The surface the binder is to cover is a patch of loops, edged by a little helix and strand, on the transcriptional regulator AbiEi, the antitoxin of a type IV toxin-antitoxin system.

Target sequence: MTQPITTRVQSKISSLSNGVVFASNSFRFLDANQNSVEKELSKLNADGVIKRFRKGIYYKPQKSSLFGDVLPNPSAIAQAIAKLNDAHIVPDGSMALNMLGLSDQVPMKYIYLNDKLHKSEFVGNTEIVFKRINAKKLTTSNKRVGLVLSAIDYLGKDAFDDKDLVKDFASKLKVSDVKDLDMASRYYPLWVKTRVSEIINEIH

The binder is a 72-residue miniprotein, at first without a reliably modelled position on the target.

Starting sequence: SRISLQTVMQMFSTPEEARASFEKFMKKHRAEAAELKARGDLAGYEAKVKLIKEAKEEYIPLAPAFAAYLAQ

This is the structural model for those sequences.
């Protein structure tokens, strides 16, 4: 006899670290009535075991001795919103540049290119922006490749007249990334594919 | 537990707000520590001293990092 749905939801939630953010549809693997899952999540929220960020988005509470209840990580919220909407996301170029170590500038807002959503969301003072783009630019699961293509597209073709920049991008990639990068760039404009070829030639 | 720059960015718009919040926290807990010591609750006093120390250690590196972030 399988355990009741409430027990399986409780066990999963109990195993999560404090501060973890999740979408309600993360429980699809239980092959359970979604209404039953949502009722249990609502009960756990009422009991203070989890906090509700918005409909379908929850997190395990986390406290700071200095500031009390800590707001969830905006990147984790963005990933949970994407999960709830079955969206593919990649950081926008300014955020991608920082994540690649190619910019020291910390982004003021979290901008995600995606195939489903065009809206903004706030986590405290931090804005999350979803910009809808063509799904053909969102075809790779290779995170390094996705960041690189987003950053190239953001900087524009003239930035790559600086050949030190070509070498800097190449230094963030491995030989094992070449096939993924080449394949993911196939629906991009010719100038992007040209710069990708130059970057690939500098990968060691 | 350690507070990240991200948490400070989410909670405050200016370094002055973050400093005011930290100073308010410290004033409150120092007053409570003094009260606990005065009434002979030494275990409570020591817990407050530890809390104050941990909060100060967490805040000191974040203040200049937050100011630098806002200036960029």
């Amino acid at each position: 006899m399988t355990q009741p749905i409430t027990t399986r939801v409780q066990s999963k939630i109990s195993s999560l670290s404090n501060g973890v953010v999740f979408a309600s549809n993360s429980f699809r693997f239980l092959d359970a009535n979604q209404n039953s899952v949502e009722k249990e999540l609502s009960k756990l929220n009422a009991d203070g075991v989890i906090k509700r960020f918005r409909k379908g988005i929850y997190y395990k509470p986390q406290k700071s001795s200095l500031f009390g209840d800590v707001l969830p990580n905006p990147s984790a919220i963005a990933q949970a919103i994407a999960k709830l909407n079955d969206a593919h996301i990649v950081p926008d170029g300014s955020m991608a540049l920082n994540m690649l170590g190619l910019s020291d500038q910390v982004p003021m807002k979290y901008i995600y290119l995606n195939d489903k959503l065009h809206k903004s969301e706030f986590v405290g003072n931090t804005e999350i922006v979803f910009k809808r783009i063509n799904a053909k630019k969102l075809t790779t699961s290779n995170k390094r490749v996705g960041l690189v293509l987003s950053a190239i597209d953001y900087l524009g073709k003239d930035a790559f007249d600086d050949k030190d920049l070509v070498k800097d991008f190449a230094s963030k990639l491995k030989v094992s990334d070449v096939k993924d990068l080449d394949m993911a760039s196939r629906y991009y404009p010719l100038w992007v594919k040209t710069r990708v070829s130059e970057i690939i030639n500098e990968i060691h | 537990s350690r507070i990240s720059l991200q948490t400070v960015m989410q909670m405050f718009s200016t370094p002055e707000e973050a400093r005011a919040s930290f100073e308010k926290f410290m004033k409150k807990h120092r007053a409570e520590a003094a009260e606990l010591k005065a009434r002979g609750d030494l275990a409570g006093y020591e817990a407050k001293v530890k809390l104050i120390k941990e909060a100060k250690e967490e805040y000191i590196p974040l203040a200049p990092a937050f100011a630098a972030y806002l200036a960029q």

Every structure and outcome here comes from computer prediction rather than laboratory measurement. Each design is made from, and compared with, the template, meaning the best design so far.

Could Tyr69 to His, in the binder's third helix, cost it some predicted grip?

Yes, the modelled grip loosens, and the starting design remains the template. Neither version settles on the target, so no contacts explain the difference.

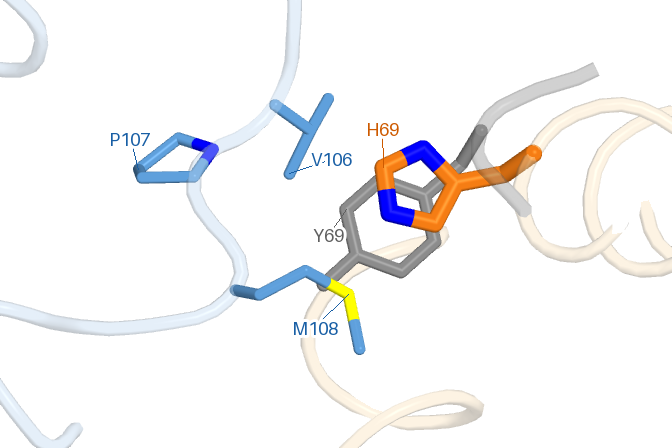
Tyr69 to His near target Val106, Pro107 and Met108, with the old side chain gray, the new one orange and the target's residues blue. Dashes in these pictures mark polar contacts in a single prediction; the text follows the consensus of the predictions, so the two can differ.

With Gln10 to Val, Ser13 to Gly, Pro15 to Val and Arg30 to Lys, is predicted binding tightened or loosened?

Tightened, by the look of it, and this becomes the template. The binder now has a defined position. Val10, in the first helix, nestles against target Leu71, Pro74 and Val123, while its backbone hydrogen-bonds with Asn125. Gly13, in the following loop, grazes Asn125; Val15 and Lys30, in the second helix, make no lasting contact. Valine suits that nonpolar cluster, though the credit belongs to the four substitutions together.

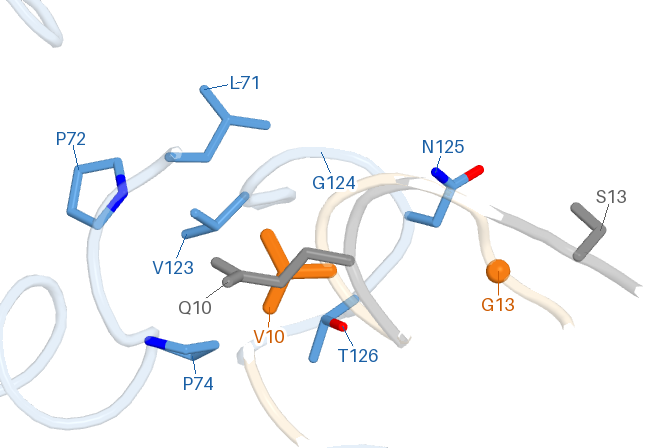
Gln10 to Val and Ser13 to Gly near target Leu71, Pro74, Val123 and Asn125.

How would you characterise the impact of Thr7 to Val, Phe12 to Ile, Ser21 to Pro and Leu51 to Ile?

The modelled bound state is greatly destabilised, and the template stands. In it, Thr7 rests on target Val70, loop residue Phe12 on Phe67, and third-helix Leu51 on Ser65; the variant has no dependable placement. Ser21 makes no steady contact, but proline there could disrupt the second helix.

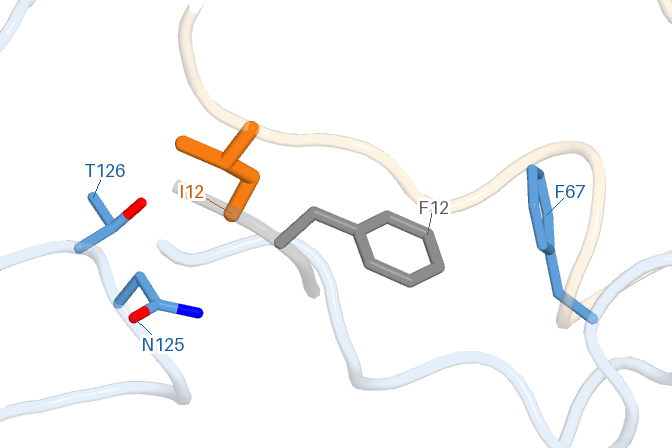
Phe12 to Ile, overlaid on the template's pose, near target Phe67, Asn125 and Thr126.

Can you tell me how binding shifts with Gln6 to Leu, Phe12 to Tyr, Glu58 to Asp and Tyr69 to Arg?

It is predicted to shift far downward, so none is kept. The template's Glu58, in the third helix, hydrogen-bonds to target Ser64 and the backbone of Ser65 and Leu66. Gln6 brushes Tyr110, Phe12 meets Phe67 and Tyr69 lies on Val106. The variant finds no settled position. Aspartate may be too short, but any of the four could be responsible.

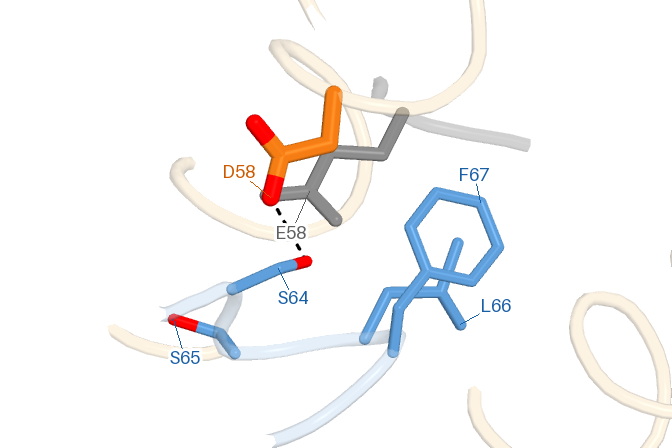
Glu58 to Asp beside target Ser64, Ser65, Leu66 and Phe67.

Could Ile3 to Val, in the binder's opening loop, weaken its hold?

Yes, the predicted hold loosens greatly, and isoleucine stays. Ile3 leans on target Ser64 and Phe67, whereas with valine the binder cannot be placed reliably. Only one carbon is removed, suggesting that reach matters here.

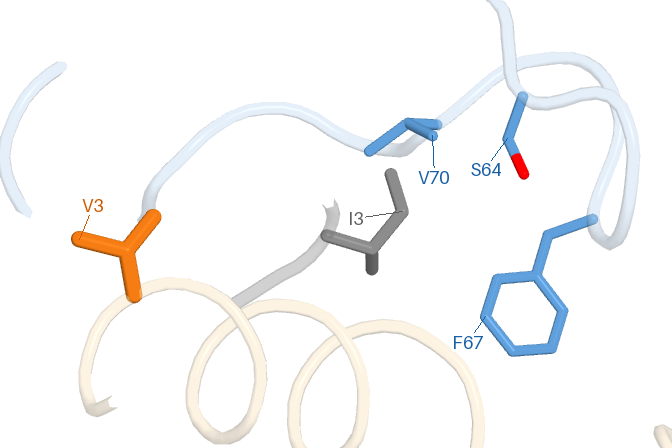
Ile3 to Val, overlaid on the template's pose, near target Ser64, Phe67 and Val70.

Does Glu58 to Met tighten or loosen binding?

The model has it loosening sharply, so the template is unchanged. Methionine has similar length but no carboxylate to hydrogen-bond with the target's Ser64 to Leu66 stretch, and the binding arrangement becomes uncertain. Length alone appears insufficient.

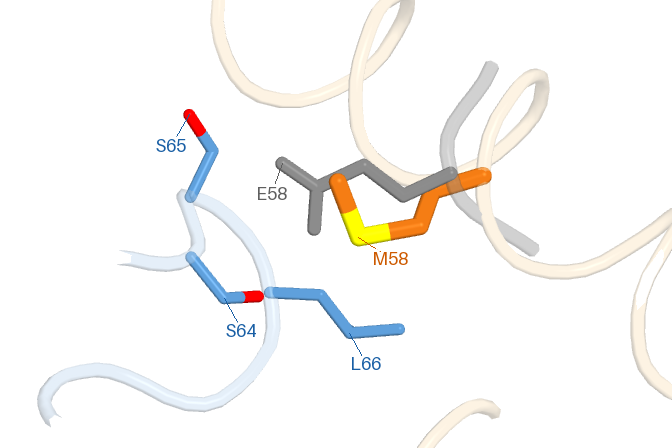
Glu58 to Met, overlaid on the template's pose, beside target Ser64, Ser65 and Leu66.

What do Gln6 to Glu, Phe12 to Met and Tyr69 to Leu do to the bound state?

They destabilise it severely in the prediction and are dropped. A charge arrives at the first-helix position skimming target Tyr110, and the rings touching Phe67 and Val106 are removed. With no trustworthy complex left to inspect, these effects cannot be separated.

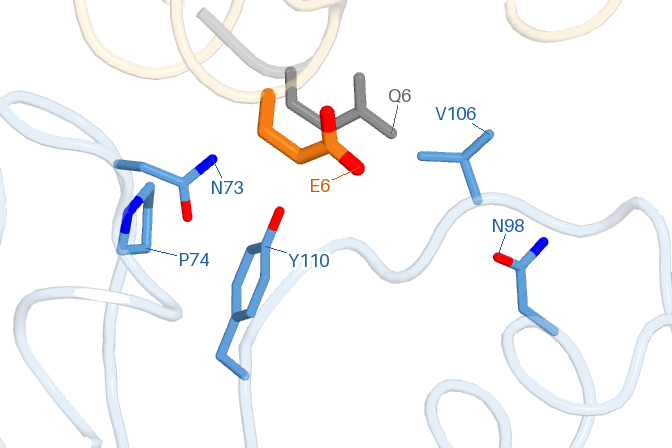
Gln6 to Glu near target Pro74, Val106 and Tyr110.

Which way does binding move, if at all, with Glu58 to Ser?

Steeply downward, according to the model, and glutamate remains. Serine can hydrogen-bond but is short and uncharged, and the binder loses its defined place against target Ser64, Ser65 and Leu66. Polarity alone seems insufficient too.

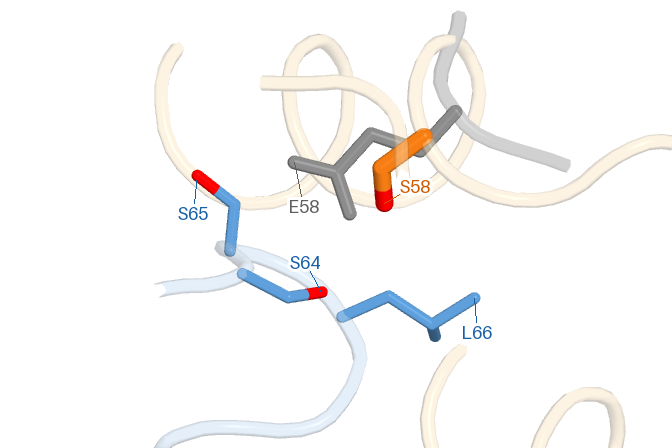
Glu58 to Ser, overlaid on the template's pose, beside target Ser64, Ser65 and Leu66.

Could Met9 to Ile, Val10 to Glu, Phe25 to Asn and Glu54 to Asp cost the binder some grip?

Yes, much of its predicted grip, and the template is retained. Beforehand, Met9 grazes target Asn125 and Thr126, second-helix Phe25 rests on Leu66, and third-helix Glu54 hydrogen-bonds to Ser65. Afterwards no placement is convincing. Putting a charge where Val10 meets Leu71, Pro74 and Val123 is one plausible cause.

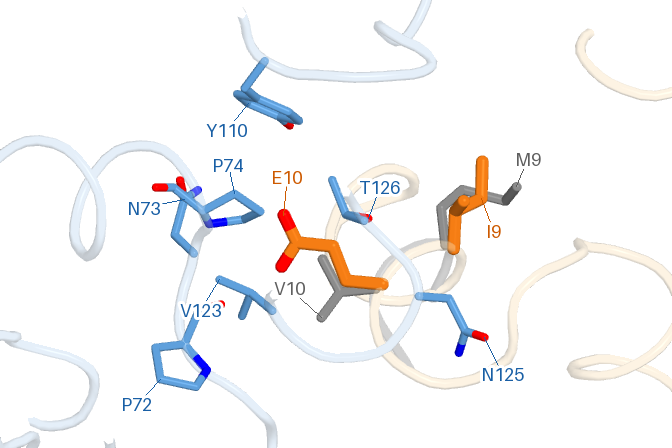
Val10 to Glu and Met9 to Ile, overlaid on the template's pose, near target Pro74, Val123, Asn125 and Thr126.

With Val10 to Asp, Met11 to Phe and Glu54 to Tyr, is binding tighter or looser?

Much looser, as modelled, so these are set aside. The template's Met11, in the first helix, lies against target Phe67, Val70 and Leu71, its backbone bonding to Asn125. The variant has no clear position. Acid at position 10 is again suspect, although a rigid ring at 11 or losing Glu54's bond to Ser65 could also matter.

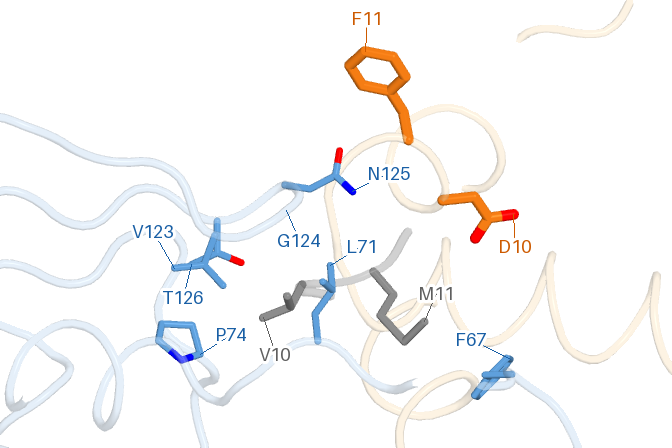
Val10 to Asp and Met11 to Phe, overlaid on the template's pose, near target Phe67, Leu71, Pro74 and Asn125.

How does Gly13 to Asn affect the bound state?

It is predicted to be strongly destabilised, and glycine is kept. Gly13 only skims target Asn125, yet asparagine leaves the binder without a settled position. Perhaps this loop needs glycine's backbone freedom or small size.

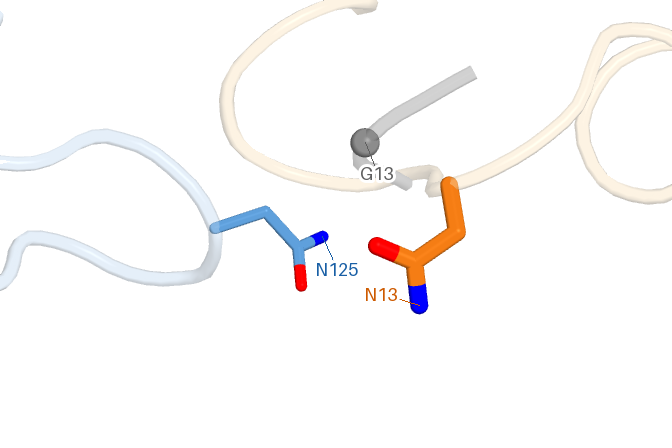
Gly13 to Asn beside target Asn125.

Can you say how binding shifts with Phe25 to Met?

Computed binding shifts far downward, leaving the template as it is. Phe25 sits against target Leu66, while the methionine variant cannot be positioned with confidence. Both side chains are nonpolar, and the contacts do not explain the loss.

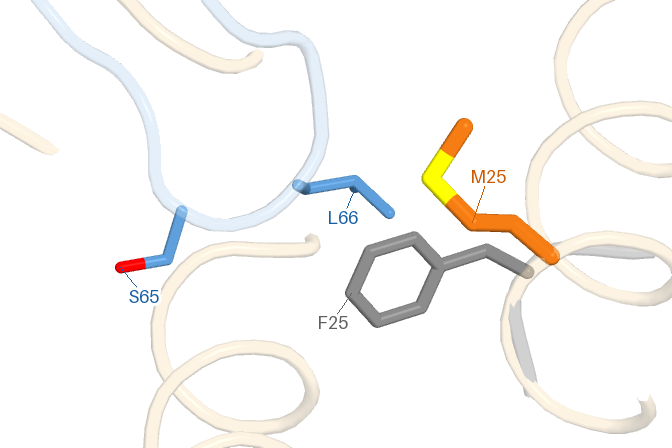
Phe25 to Met, overlaid on the template's pose, near target Ser65 and Leu66.

Could Phe25 to Arg cost the binder some grip?

No, the predicted grip tightens, giving a new template. Where phenylalanine rested on target Leu66, arginine hydrogen-bonds to that residue's backbone and lies against Phe67, which may explain the gain. Binder Ala18, Ala55 and Glu58 gain contacts with Phe67, Ser65 and Leu66 respectively, while Thr7 leaves Val70 and Tyr69 leaves Val106.

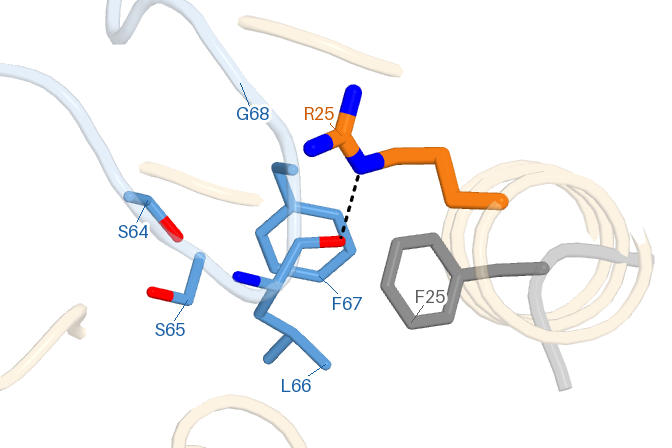
Phe25 to Arg beside target Ser65, Leu66 and Phe67.

With Met11 to Glu, Ser21 to Arg, Tyr59 to Arg and Leu62 to Phe, is binding tightened or loosened?

Greatly loosened, the prediction suggests, and none carries forward. In the template, Met11 touches target Val70 and Leu71, Ser21 grazes Phe67, and third-helix Tyr59 and Leu62 cover Leu66 and Phe67 respectively. The variant lacks a credible placement, possibly because three charges and a larger ring fit this greasy surface poorly.

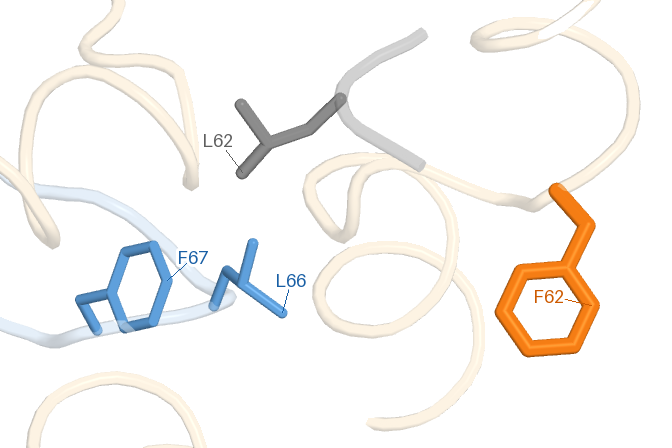
Leu62 to Phe, overlaid on the template's pose, near target Leu66 and Phe67.

How would you characterise the impact of Ala18 to Met, in the second helix?

The modelled bound state is stabilised, and this becomes the template. Both residues touch target Phe67, but methionine probably covers more of its ring. Binder Met9 gains contact with Val106, Arg25 with Leu66, and His29 hydrogen-bonds to Ser65's backbone. Meanwhile, Glu54 loses its bond to Ser65 and Glu58 parts from Ser64.

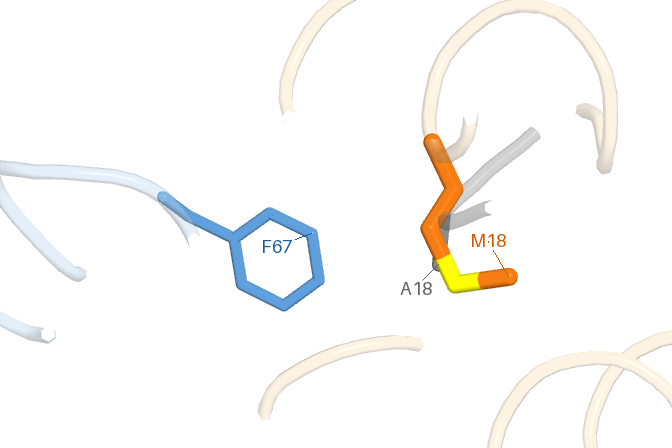
Ala18 to Met beside target Phe67.

How does binding shift with Ser1 to Tyr, Arg25 to Ala and Leu51 to Val?

It shifts upward in the model, and all three enter the template. Ser1 had no lasting partner, whereas Tyr1 lies against target Gln62 and Ser64. Ala25 only skims Leu66 and Phe67, on which arginine rested, Val51 makes lighter contact with Ser65, and Tyr69 leaves Met108. The tyrosine at position 1 may outweigh those losses, but is not tested alone.

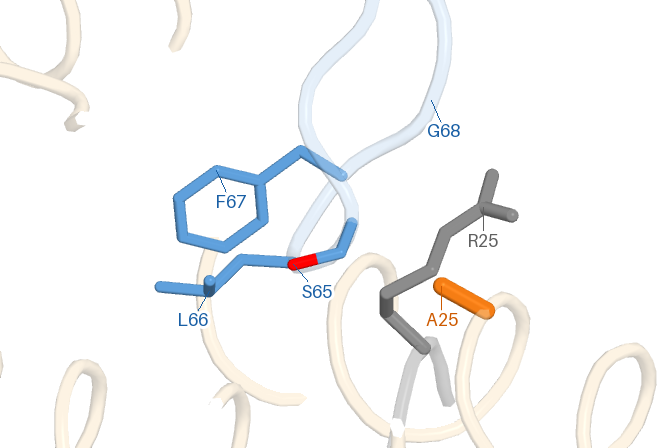
Arg25 to Ala near target Ser65, Leu66 and Phe67.

Could Glu58 to Ile loosen the binder's hold?

Yes, the predicted hold weakens greatly, and the template stands. Glu58 here simply rests on target Leu66, and isoleucine loses that contact. Binder Tyr1 also leaves Gln62, and Met11 loses Leu71 and its backbone bond to Asn125. Glutamate's earlier hydrogen bonds therefore cannot be its whole value; it may also help position the binder's helices.

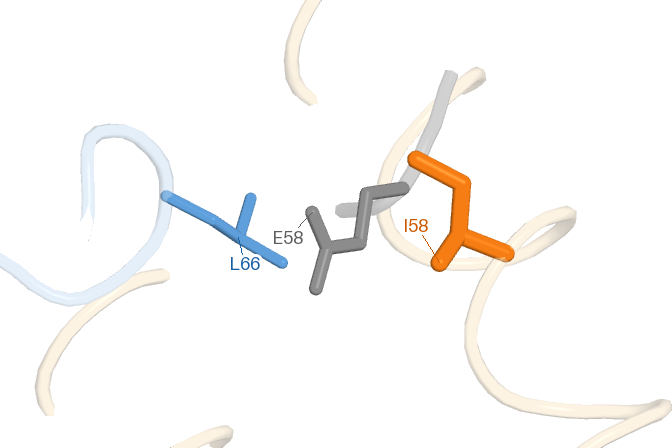
Glu58 to Ile beside target Leu66.

The best design overall is the template that introduces Tyr1, Ala25 and Val51 while keeping Val10, Gly13, Val15, Met18 and Lys30. It is predicted to bind far better than the start, with a confidently modelled interface.

Final sequence: YRISLQTVMVMFGTVEEMRASFEKAMKKHKAEAAELKARGDLAGYEAKVKVIKEAKEEYIPLAPAFAAYLAQ

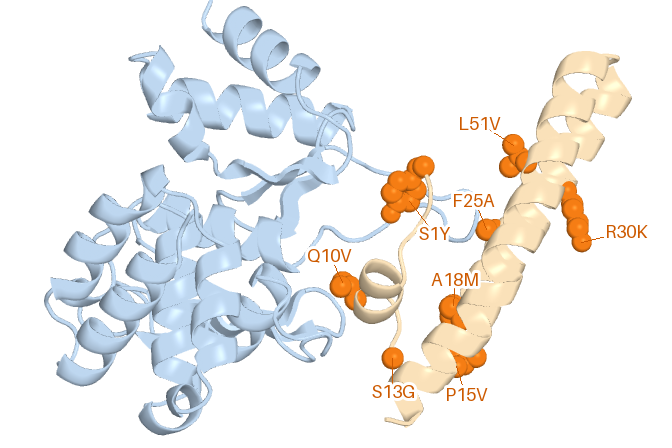
The final complex, with the target pale blue, the binder pale orange and side chains that differ from the start as orange spheres.

What does this target want from a binder?

The predictions favor nonpolar and aromatic cover for target Leu66 and Phe67, supplied by binder Ile3, Val8, Phe12, Met18, Phe22, Ala55, Tyr59 and Leu62. They also favor uncharged side chains, Thr7, Val10 and Met11, against the patch formed by target Val70, Leu71, Pro74 and Val123. Hydrogen bonds complete the interface: the binder backbone at 10 and 11 reaches Asn125, Gln6 reaches Tyr110, and His29 reaches Ser65's backbone. Binder Tyr1 extends the footprint to Gln62 and Ser64.

Single substitutions favor methionine over alanine at 18 and argue against shortening Ile3, putting asparagine at 13 or replacing Glu58. Position 25 follows no simple rule, accepting arginine and, alongside other substitutions, alanine, but not methionine. Charges at 10, 11 and 59 and proline at 21 also look worth avoiding, though that evidence comes only from combined substitutions.